# Substitutions in an antibody Fv against the toxin YoeB

YoeB is a bacterial toxin that cleaves mRNA on the ribosome. The site addressed here spanned a largely hydrophobic stretch of its strands, with neighbouring loops and helices that mix nonpolar and charged residues.

Target sequence: MMEIKELRDDLKLYLKKHNLLKKYNKAKGLFENNPLHPSLNTEILEPKHRLIYSFRIDIQYRAIFLYIDDNEIEIIAITNHYK

Starting Fv: VH: EVQLVESGGGLVQPGGSLRLSCAASGFTLSDYQMNWVRQAPGKGLEWVGEILLVGEFETTHYAESVKGRFTISRDDSKNSLYLQMNSLKTEDTAVYYCARVAVSGPAMDDPDDDDSPWGQGTTVTVSS VL: DIVMTQTPLSLSVTPGQPASISCKSSQSLTLLFGKIALNWVLQKPGQSPQRLIYEASNRDSGVPDRFSGSGSGTDFTLKISRVEAEDVGVYYCMQILRGLTFGQGTKLEIK

In silico complex, binder last:
Amino acid sequence: MMEIKELRDDLKLYLKKHNLLKKYNKAKGLFENNPLHPSLNTEILEPKHRLIYSFRIDIQYRAIFLYIDDNEIEIIAITNHYK
Amino acid sequence: EVQLVESGGGLVQPGGSLRLSCAASGFTLSDYQMNWVRQAPGKGLEWVGEILLVGEFETTHYAESVKGRFTISRDDSKNSLYLQMNSLKTEDTAVYYCARVAVSGPAMDDPDDDDSPWGQGTTVTVSS
Amino acid sequence: DIVMTQTPLSLSVTPGQPASISCKSSQSLTLLFGKIALNWVLQKPGQSPQRLIYEASNRDSGVPDRFSGSGSGTDFTLKISRVEAEDVGVYYCMQILRGLTFGQGTKLEIK
Repeated sequence: MMEIKELRDDLKLYLKKHNLLKKYNKAKGLFENNPLHPSLNTEILEPKHRLIYSFRIDIQYRAIFLYIDDNEIEIIAITNHYK
Repeated sequence: EVQLVESGGGLVQPGGSLRLSCAASGFTLSDYQMNWVRQAPGKGLEWVGEILLVGEFETTHYAESVKGRFTISRDDSKNSLYLQMNSLKTEDTAVYYCARVAVSGPAMDDPDDDDSPWGQGTTVTVSS
Repeated sequence: DIVMTQTPLSLSVTPGQPASISCKSSQSLTLLFGKIALNWVLQKPGQSPQRLIYEASNRDSGVPDRFSGSGSGTDFTLKISRVEAEDVGVYYCMQILRGLTFGQGTKLEIK
């Protein structure tokens, strides 16, 4: 079971600003249960050697994450364009 | 040619401060995860911290031994990385390297891809 | 914290003979989509560290094919099929899952 580290304050503010808190919490729940849940479209970003991943929050927004433990990840960005 | 050049090392007393610089050339520093790593005399390598920019979000992490005392920053206009060291202790004595870390190999056959992910190091000595 | 344990800490090898270095991590280094967060670096005498192997088994550009890496999960091995004088230095395994954690280092010397 994967765990998502508590969000940094700047990321919480970004989610609030864009009305994404509910959608993020739903995506978080899906991710922690199954990181490969079809709704998340979890991806490794190019270039793949950076080990930076993403999952979908909604049709426009994705959460960008890194591993911090074999079962824990940290959200490091939220974006509406891939890069 | 990819290069990392550290500077700013020197002799400082315990409790003092010092700022290290790392000038990057041959690549855009903000596109990569950058690290500071140190090596005490006669010892192995020890991670100090990292900085990464994704979109508008900057992420930094620090080794527990330096958290609260050291700060990593960058100046994109100078393509440079910095390590601000405060409240220095004798156990901070080391050669400090900046390093570009990648998990996969660099692009092959790119003439600007001189893969030199570590600088030459700069020496910090903390003693009374 | 991820603990990286290398064995042996020192090797003395006759030129032309094989060498093998073991590295064990306290946690699995296997990530989504089969990525492996383990590199090997070499620090030659008087030099900065340089990467040899990435993702456990891939040789970096310019690394001779006598170097090979293997392993997954928590157990990793670096092998040198025929040691040469230029191979002297300290070999580190390094996890890159988050931050960097190094093994203790294995000093390779020529007999």

Binder residues are marked VH or VL, and all others belong to the target. Numbering is sequential along each chain and follows no antibody scheme. All structures and binding effects were computed, so experiments might show something different. Each trial was compared with the baseline, the best design up to that point.

## Trial 1: VH F57V

VH F57V, in CDR-H2, was predicted to bind far more weakly. The phenylalanine had rested against target D10, L11, Y14, A77 and I78, bridging a helix and a strand. The variant could not be placed reliably, but valine was probably too short to span that gap.

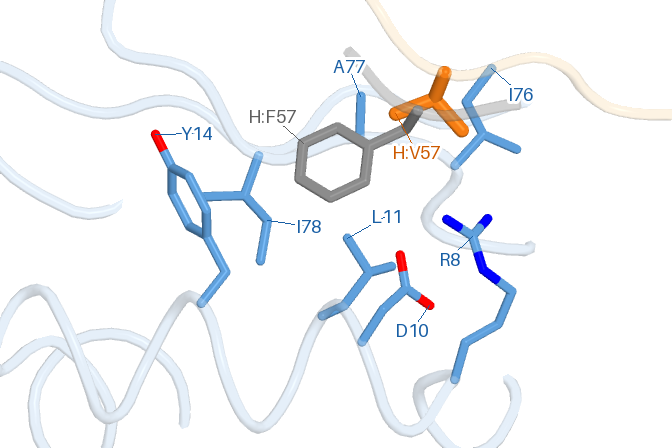
VH F57V near target L11, Y14 and I78, with the old side chain gray, the new one orange and target residues blue. These views use one predicted model apiece and draw its polar contacts as dashes; the discussion ignores those that don't recur across predictions.

## Trial 2: VL L32K

VL L32K, in CDR-L1, was predicted to destabilize the complex greatly. The leucine had contacted target P35, L36 and Y53, while its backbone hydrogen-bonded to Y53 and Y67. No dependable pose emerged for the variant, plausibly because a charge is costly to bury in that nonpolar patch.

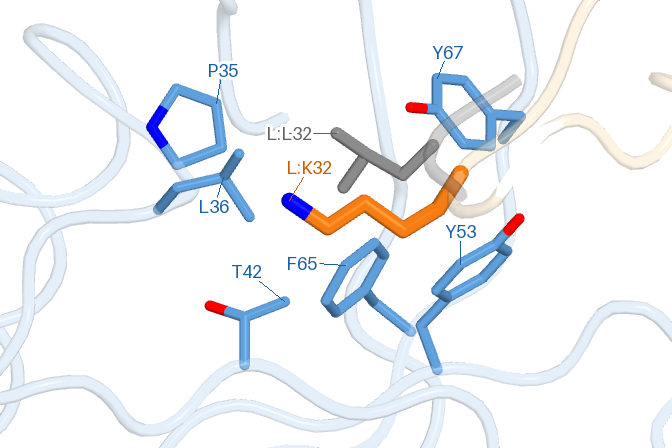
VL L32K, overlaid on the earlier pose, near target P35, L36 and Y53.

## Trial 3: VH T59A and VH S104H

Together, VH T59A and VH S104H gave much worse predicted binding. The CDR-H2 threonine had hydrogen-bonded to target R8 and touched I76, and the CDR-H3 serine had lain against H49. The new binding mode was uncertain, and neither substitution could be blamed alone.

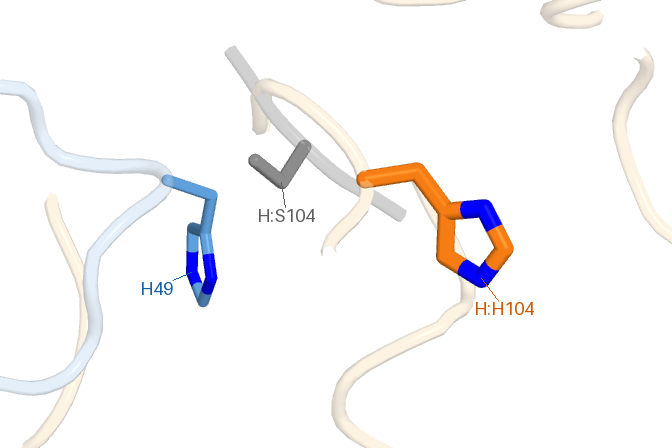
VH S104H beside target H49.

## Trial 4: VL S28H

VL S28H left predicted binding about the same and was not kept. The backbone hydrogen bond from this CDR-L1 position to target D70 survived, as suits an interaction needing no particular side chain. Added contacts, from the histidine to D70 and from VH D113 to target H49, brought no evident benefit.

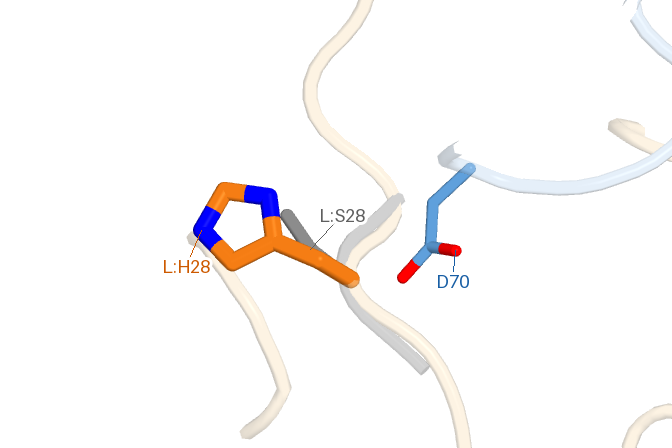
VL S28H beside target D70.

## Trial 5: VH V54Y and VH F57M

With VH V54Y and VH F57M, the Fv was predicted to bind far worse. The valine had sat against target I64, I76 and A77, adjoining the patch covered by VH F57. No trustworthy pose was obtained. Tyrosine may have crowded the strands, methionine may have replaced the ring poorly, or both.

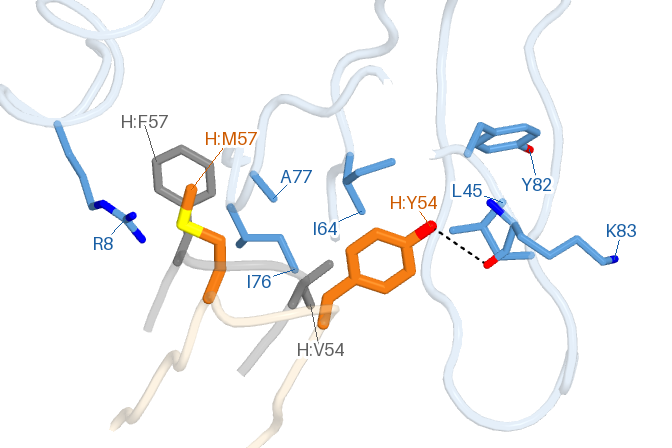
VH V54Y and VH F57M near target I64, I76 and A77.

## Trial 6: VH D31T and VL S28T

VH D31T with VL S28T made no appreciable difference to predicted binding, so the baseline stood. VH T31, in CDR-H1, retained the backbone hydrogen bond to target R50. VL T28 touched target D70 but no longer hydrogen-bonded to it. Both positions appeared tolerant.

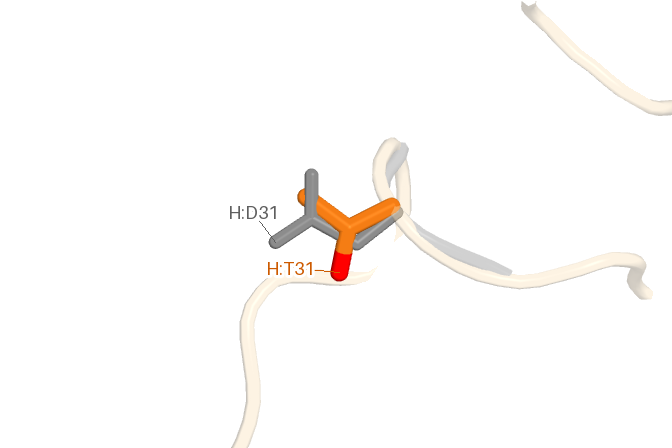
VH D31T, with no target residue near enough to draw.

## Trial 7: VL L97M

VL L97M, in CDR-L3, was predicted to bind much more tightly and became the baseline. Leucine had contacted target Y67, I68 and D69, of which methionine kept Y67 and D69. Meanwhile, VL R98 gained a salt bridge to target E74, and VL L31 reached target Y53. The flexible, unbranched side chain may have let its neighbours settle more favorably.

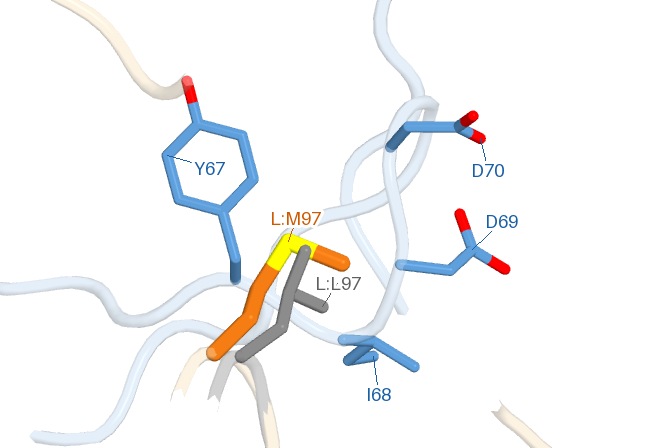
VL L97M near target Y67, I68 and D69.

## Trial 8: VH T59P and VL F33L

Predicted binding was far weaker with VH T59P and VL F33L. The CDR-L1 phenylalanine had covered target L36, T42, E43, I44 and Y53, and the variant found no convincing pose. Leucine offers less surface, while proline lacks threonine's hydroxyl and constrains the backbone, so either could have contributed.

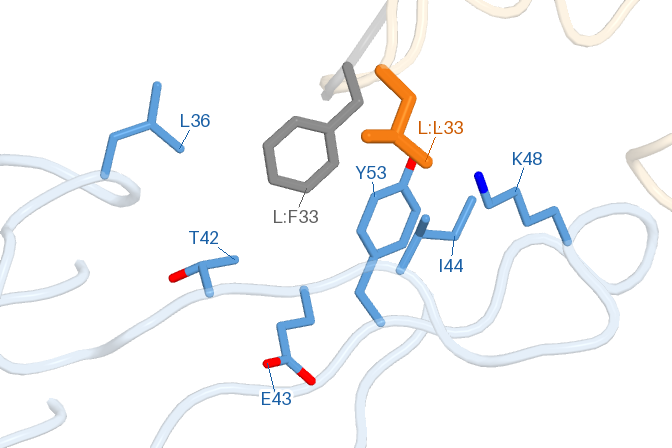
VL F33L, overlaid on the earlier pose, near target L36, I44 and Y53.

## Trial 9: VL F33Y

VL F33Y was predicted to bind worse. Tyrosine kept contact with target L36, T42 and E43 and hydrogen-bonded to the T42 backbone, but lost I44 and Y53. A backbone hydrogen bond from VH L53 to target R50 also disappeared. Satisfying the hydroxyl probably drew the ring off its hydrophobic partners.

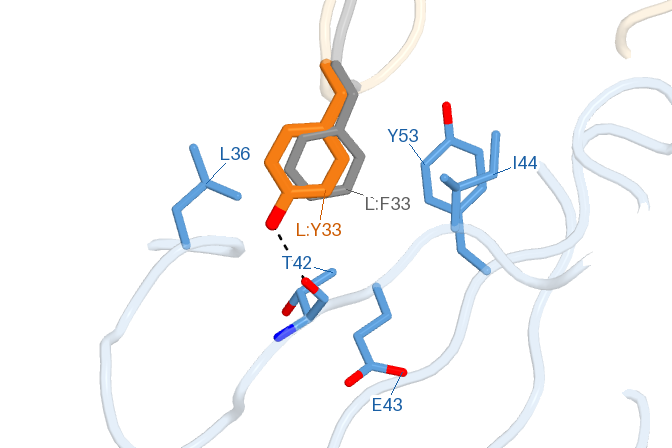
VL F33Y among target L36, T42, I44 and Y53.

## Trial 10: VH A102L and VH V103S

VH A102L and VH V103S, in CDR-H3, were predicted to stabilize the complex, and both were carried forward. Leucine touched target H49, as alanine had. Serine preserved valine's contacts with H49 and L51, including the backbone pairing with H49, and added a hydrogen bond to that residue's backbone. VH L52 also reached target I52. The hydroxyl may have helped, though the two effects were not separated.

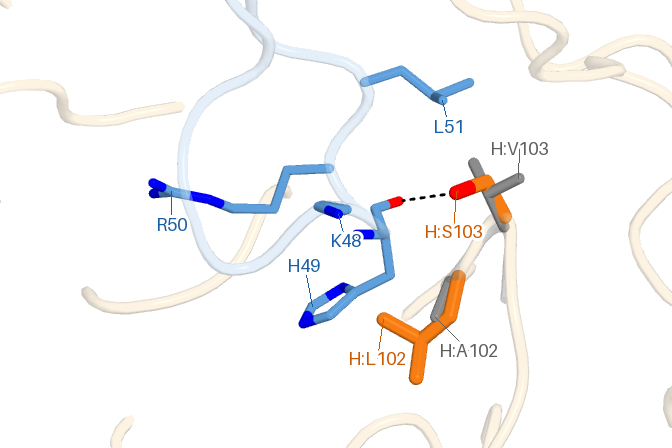
VH A102L and VH V103S near target H49, R50 and L51.

## Trial 11: VH E56S and VH F57L

Combining VH E56S with VH F57L weakened predicted binding. The glutamate had only grazed target Y14, and serine made no lasting contact. Leucine retained just A77 from the ring's patch. VH V54 lost target A77, and the hydrogen bonds from VH T59 to target R8 and VH H61 to target E74 vanished, suggesting that CDR-H2 had loosened.

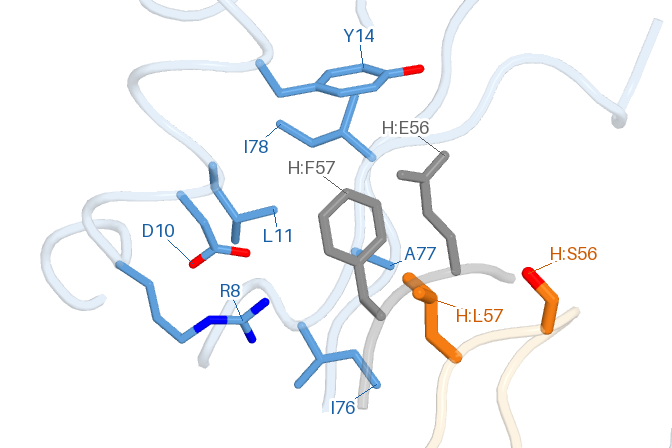
VH E56S and VH F57L near target L11, Y14 and A77.

## Trial 12: VH T59H

VH T59H was predicted to bind about as well as the baseline and was not adopted. Histidine gave up the hydrogen bond to target R8, kept I76 and added L66. VH V54 lost target A77, and VH F57 lost target D10 and L11. The new packing may have offset these losses.

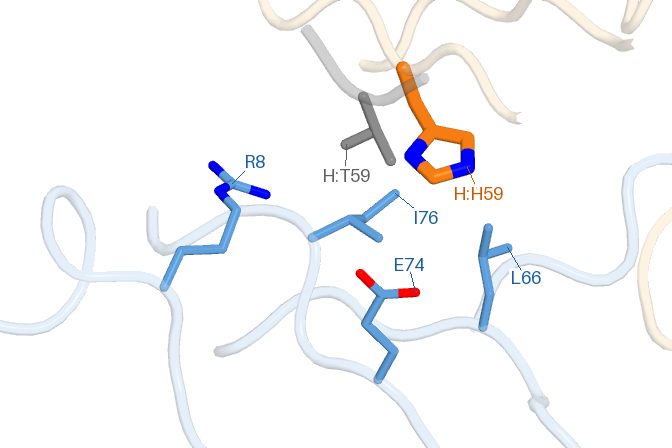
VH T59H near target R8, L66 and I76.

## Trial 13: VH S103L

VH S103L was predicted to destabilize the complex severely. Leucine maintained the backbone pairing with target H49 and the contacts with H49 and L51, but serine's additional hydrogen bond was gone. VH Y32 lost target H49, although VH D31 regained a backbone bond to target R50. This position seemed to favor a small hydrogen-bond donor over nonpolar bulk.

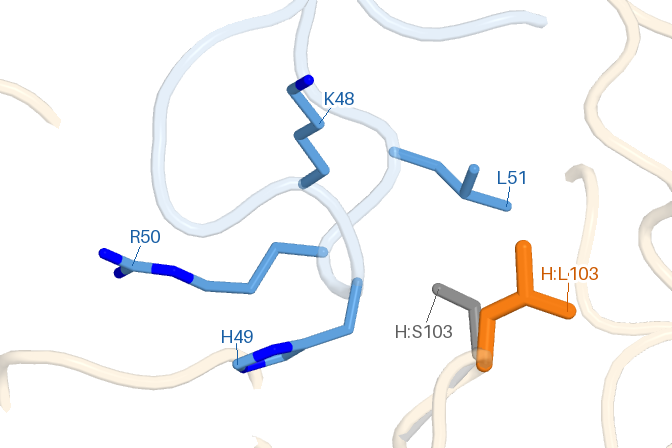
VH S103L near target H49, R50 and L51.

## Trial 14: VH S104G and VL F33G

The variant with VH S104G and VL F33G was predicted to bind much worse. VH position 104 skimmed target H49 before and after, whereas VL G33 held none of the ring's contacts. Among other shifts, VL R98 lost its salt bridge to target E74. Backbone bonds gained with target R8 and R50 apparently could not compensate.

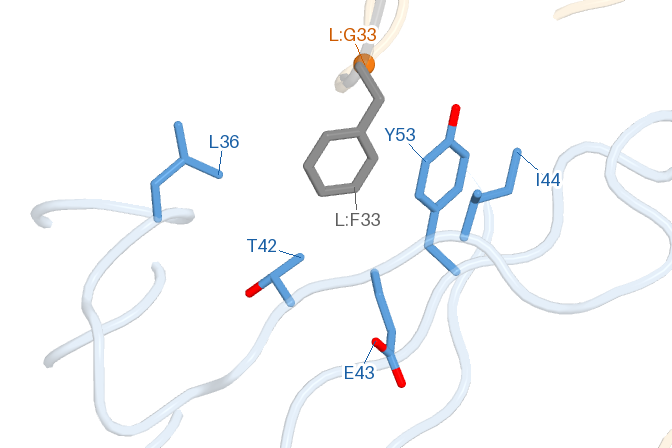
VL F33G near target L36, I44 and Y53.

## Trial 15: VH S104G

Alone, VH S104G was predicted to bind more tightly and entered the baseline, implicating VL F33G in the preceding loss. Like serine, glycine hardly met target H49. However, VH Y32 and VH L102 gained contact with target R50, and the VH D31 backbone bonded to it, while VH Y32 and VH S103 stopped packing against target H49. Glycine's flexibility may have allowed a better fit around R50.

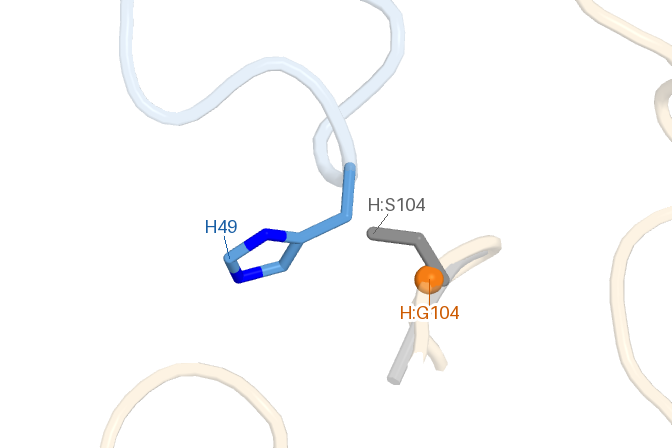
VH S104G beside target H49.

## Trial 16: VL L31I and VL L32Q

VL L31I plus VL L32Q made predicted binding far worse. VL L31 had lain against target L51, Y53 and Y67, and VL L32 against target P35, L36 and Y53. The variant's placement was unreliable. A polar glutamine or isoleucine's different branching could have spoiled this hydrophobic fit.

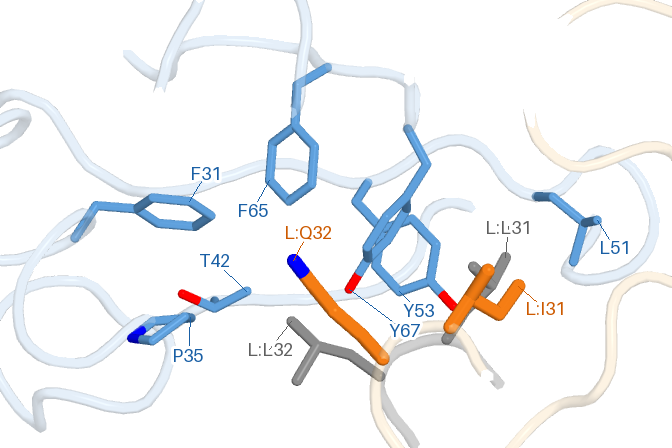
VL L31I and VL L32Q, overlaid on the earlier pose, near target P35, L51, Y53 and Y67.

## Trial 17: VH G104R

VH G104R was predicted to bind more weakly. Arginine made fuller contact with target H49 than glycine had, but VH D31, VH Y32 and VH L102 all lost target R50. This reversed the gains seen with glycine, suggesting that a side chain here hindered the neighbouring residues.

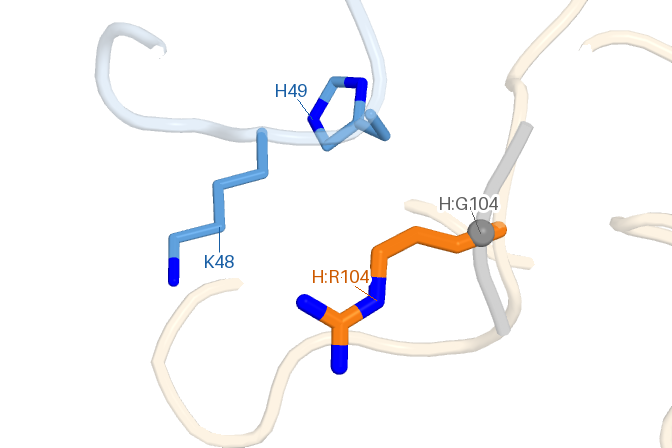
VH G104R near target K48 and H49.

## Trial 18: VH L102A and VL F33Q

VH L102A and VL F33Q were together predicted to destabilize the complex strongly. Alanine kept target H49 but lost R50. Glutamine touched target I44 and bonded to its backbone, leaving the rest of the ring's patch uncovered. VH Y32, VH L52 and VL S28 also lost contacts. Reduced packing at either substituted position could explain the result.

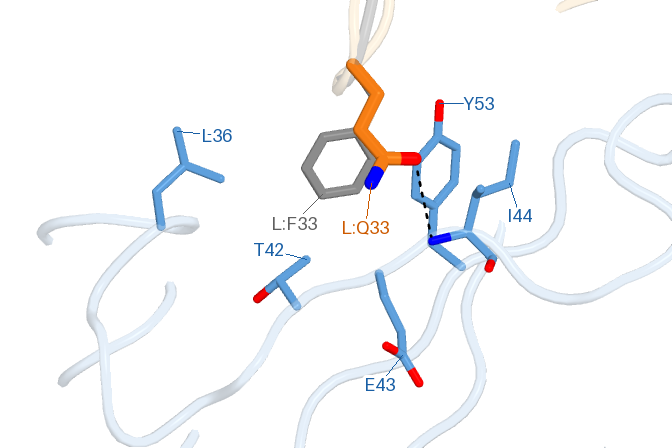
VL F33Q near target L36, I44 and Y53.

## The final design

The best design carried VL L97M, VH A102L, VH V103S and VH S104G. It was predicted to bind far better than the start, with a confidently modelled interface.

Final Fv: VH: EVQLVESGGGLVQPGGSLRLSCAASGFTLSDYQMNWVRQAPGKGLEWVGEILLVGEFETTHYAESVKGRFTISRDDSKNSLYLQMNSLKTEDTAVYYCARVLSGGPAMDDPDDDDSPWGQGTTVTVSS VL: DIVMTQTPLSLSVTPGQPASISCKSSQSLTLLFGKIALNWVLQKPGQSPQRLIYEASNRDSGVPDRFSGSGSGTDFTLKISRVEAEDVGVYYCMQIMRGLTFGQGTKLEIK

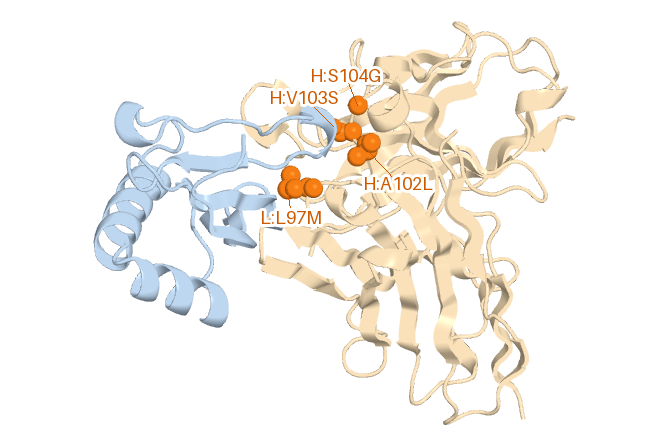
The final complex, with YoeB pale blue, the Fv pale orange and side chains that differ from the start as orange spheres.

## What YoeB wants from a binder

The predictions favored phenylalanine at VH 57, between the target's L11/Y14 helix and A77/I78 strand, and at VL 33, across target L36, I44 and Y53. Leucines at VL 31 and VL 32 covered the adjacent hydrophobic surface, and a compact valine at VH 54 met the strands, though VL 31 and VH 54 were never varied alone. Methionine was preferred to leucine at VL 97, accompanied by a salt bridge from VL R98 to target E74.

Around target H49 and R50, the favored CDR-H3 combined leucine at VH 102, a hydrogen-bonding serine at VH 103 and glycine at VH 104. VH 31 and VL 28 tolerated the changes tried, and VH 59 accepted histidine.

The predictions argued against shrinking either phenylalanine, adding a hydroxyl at VL 33, placing a charge at VL 32, or adding bulk at VH 103 or VH 104.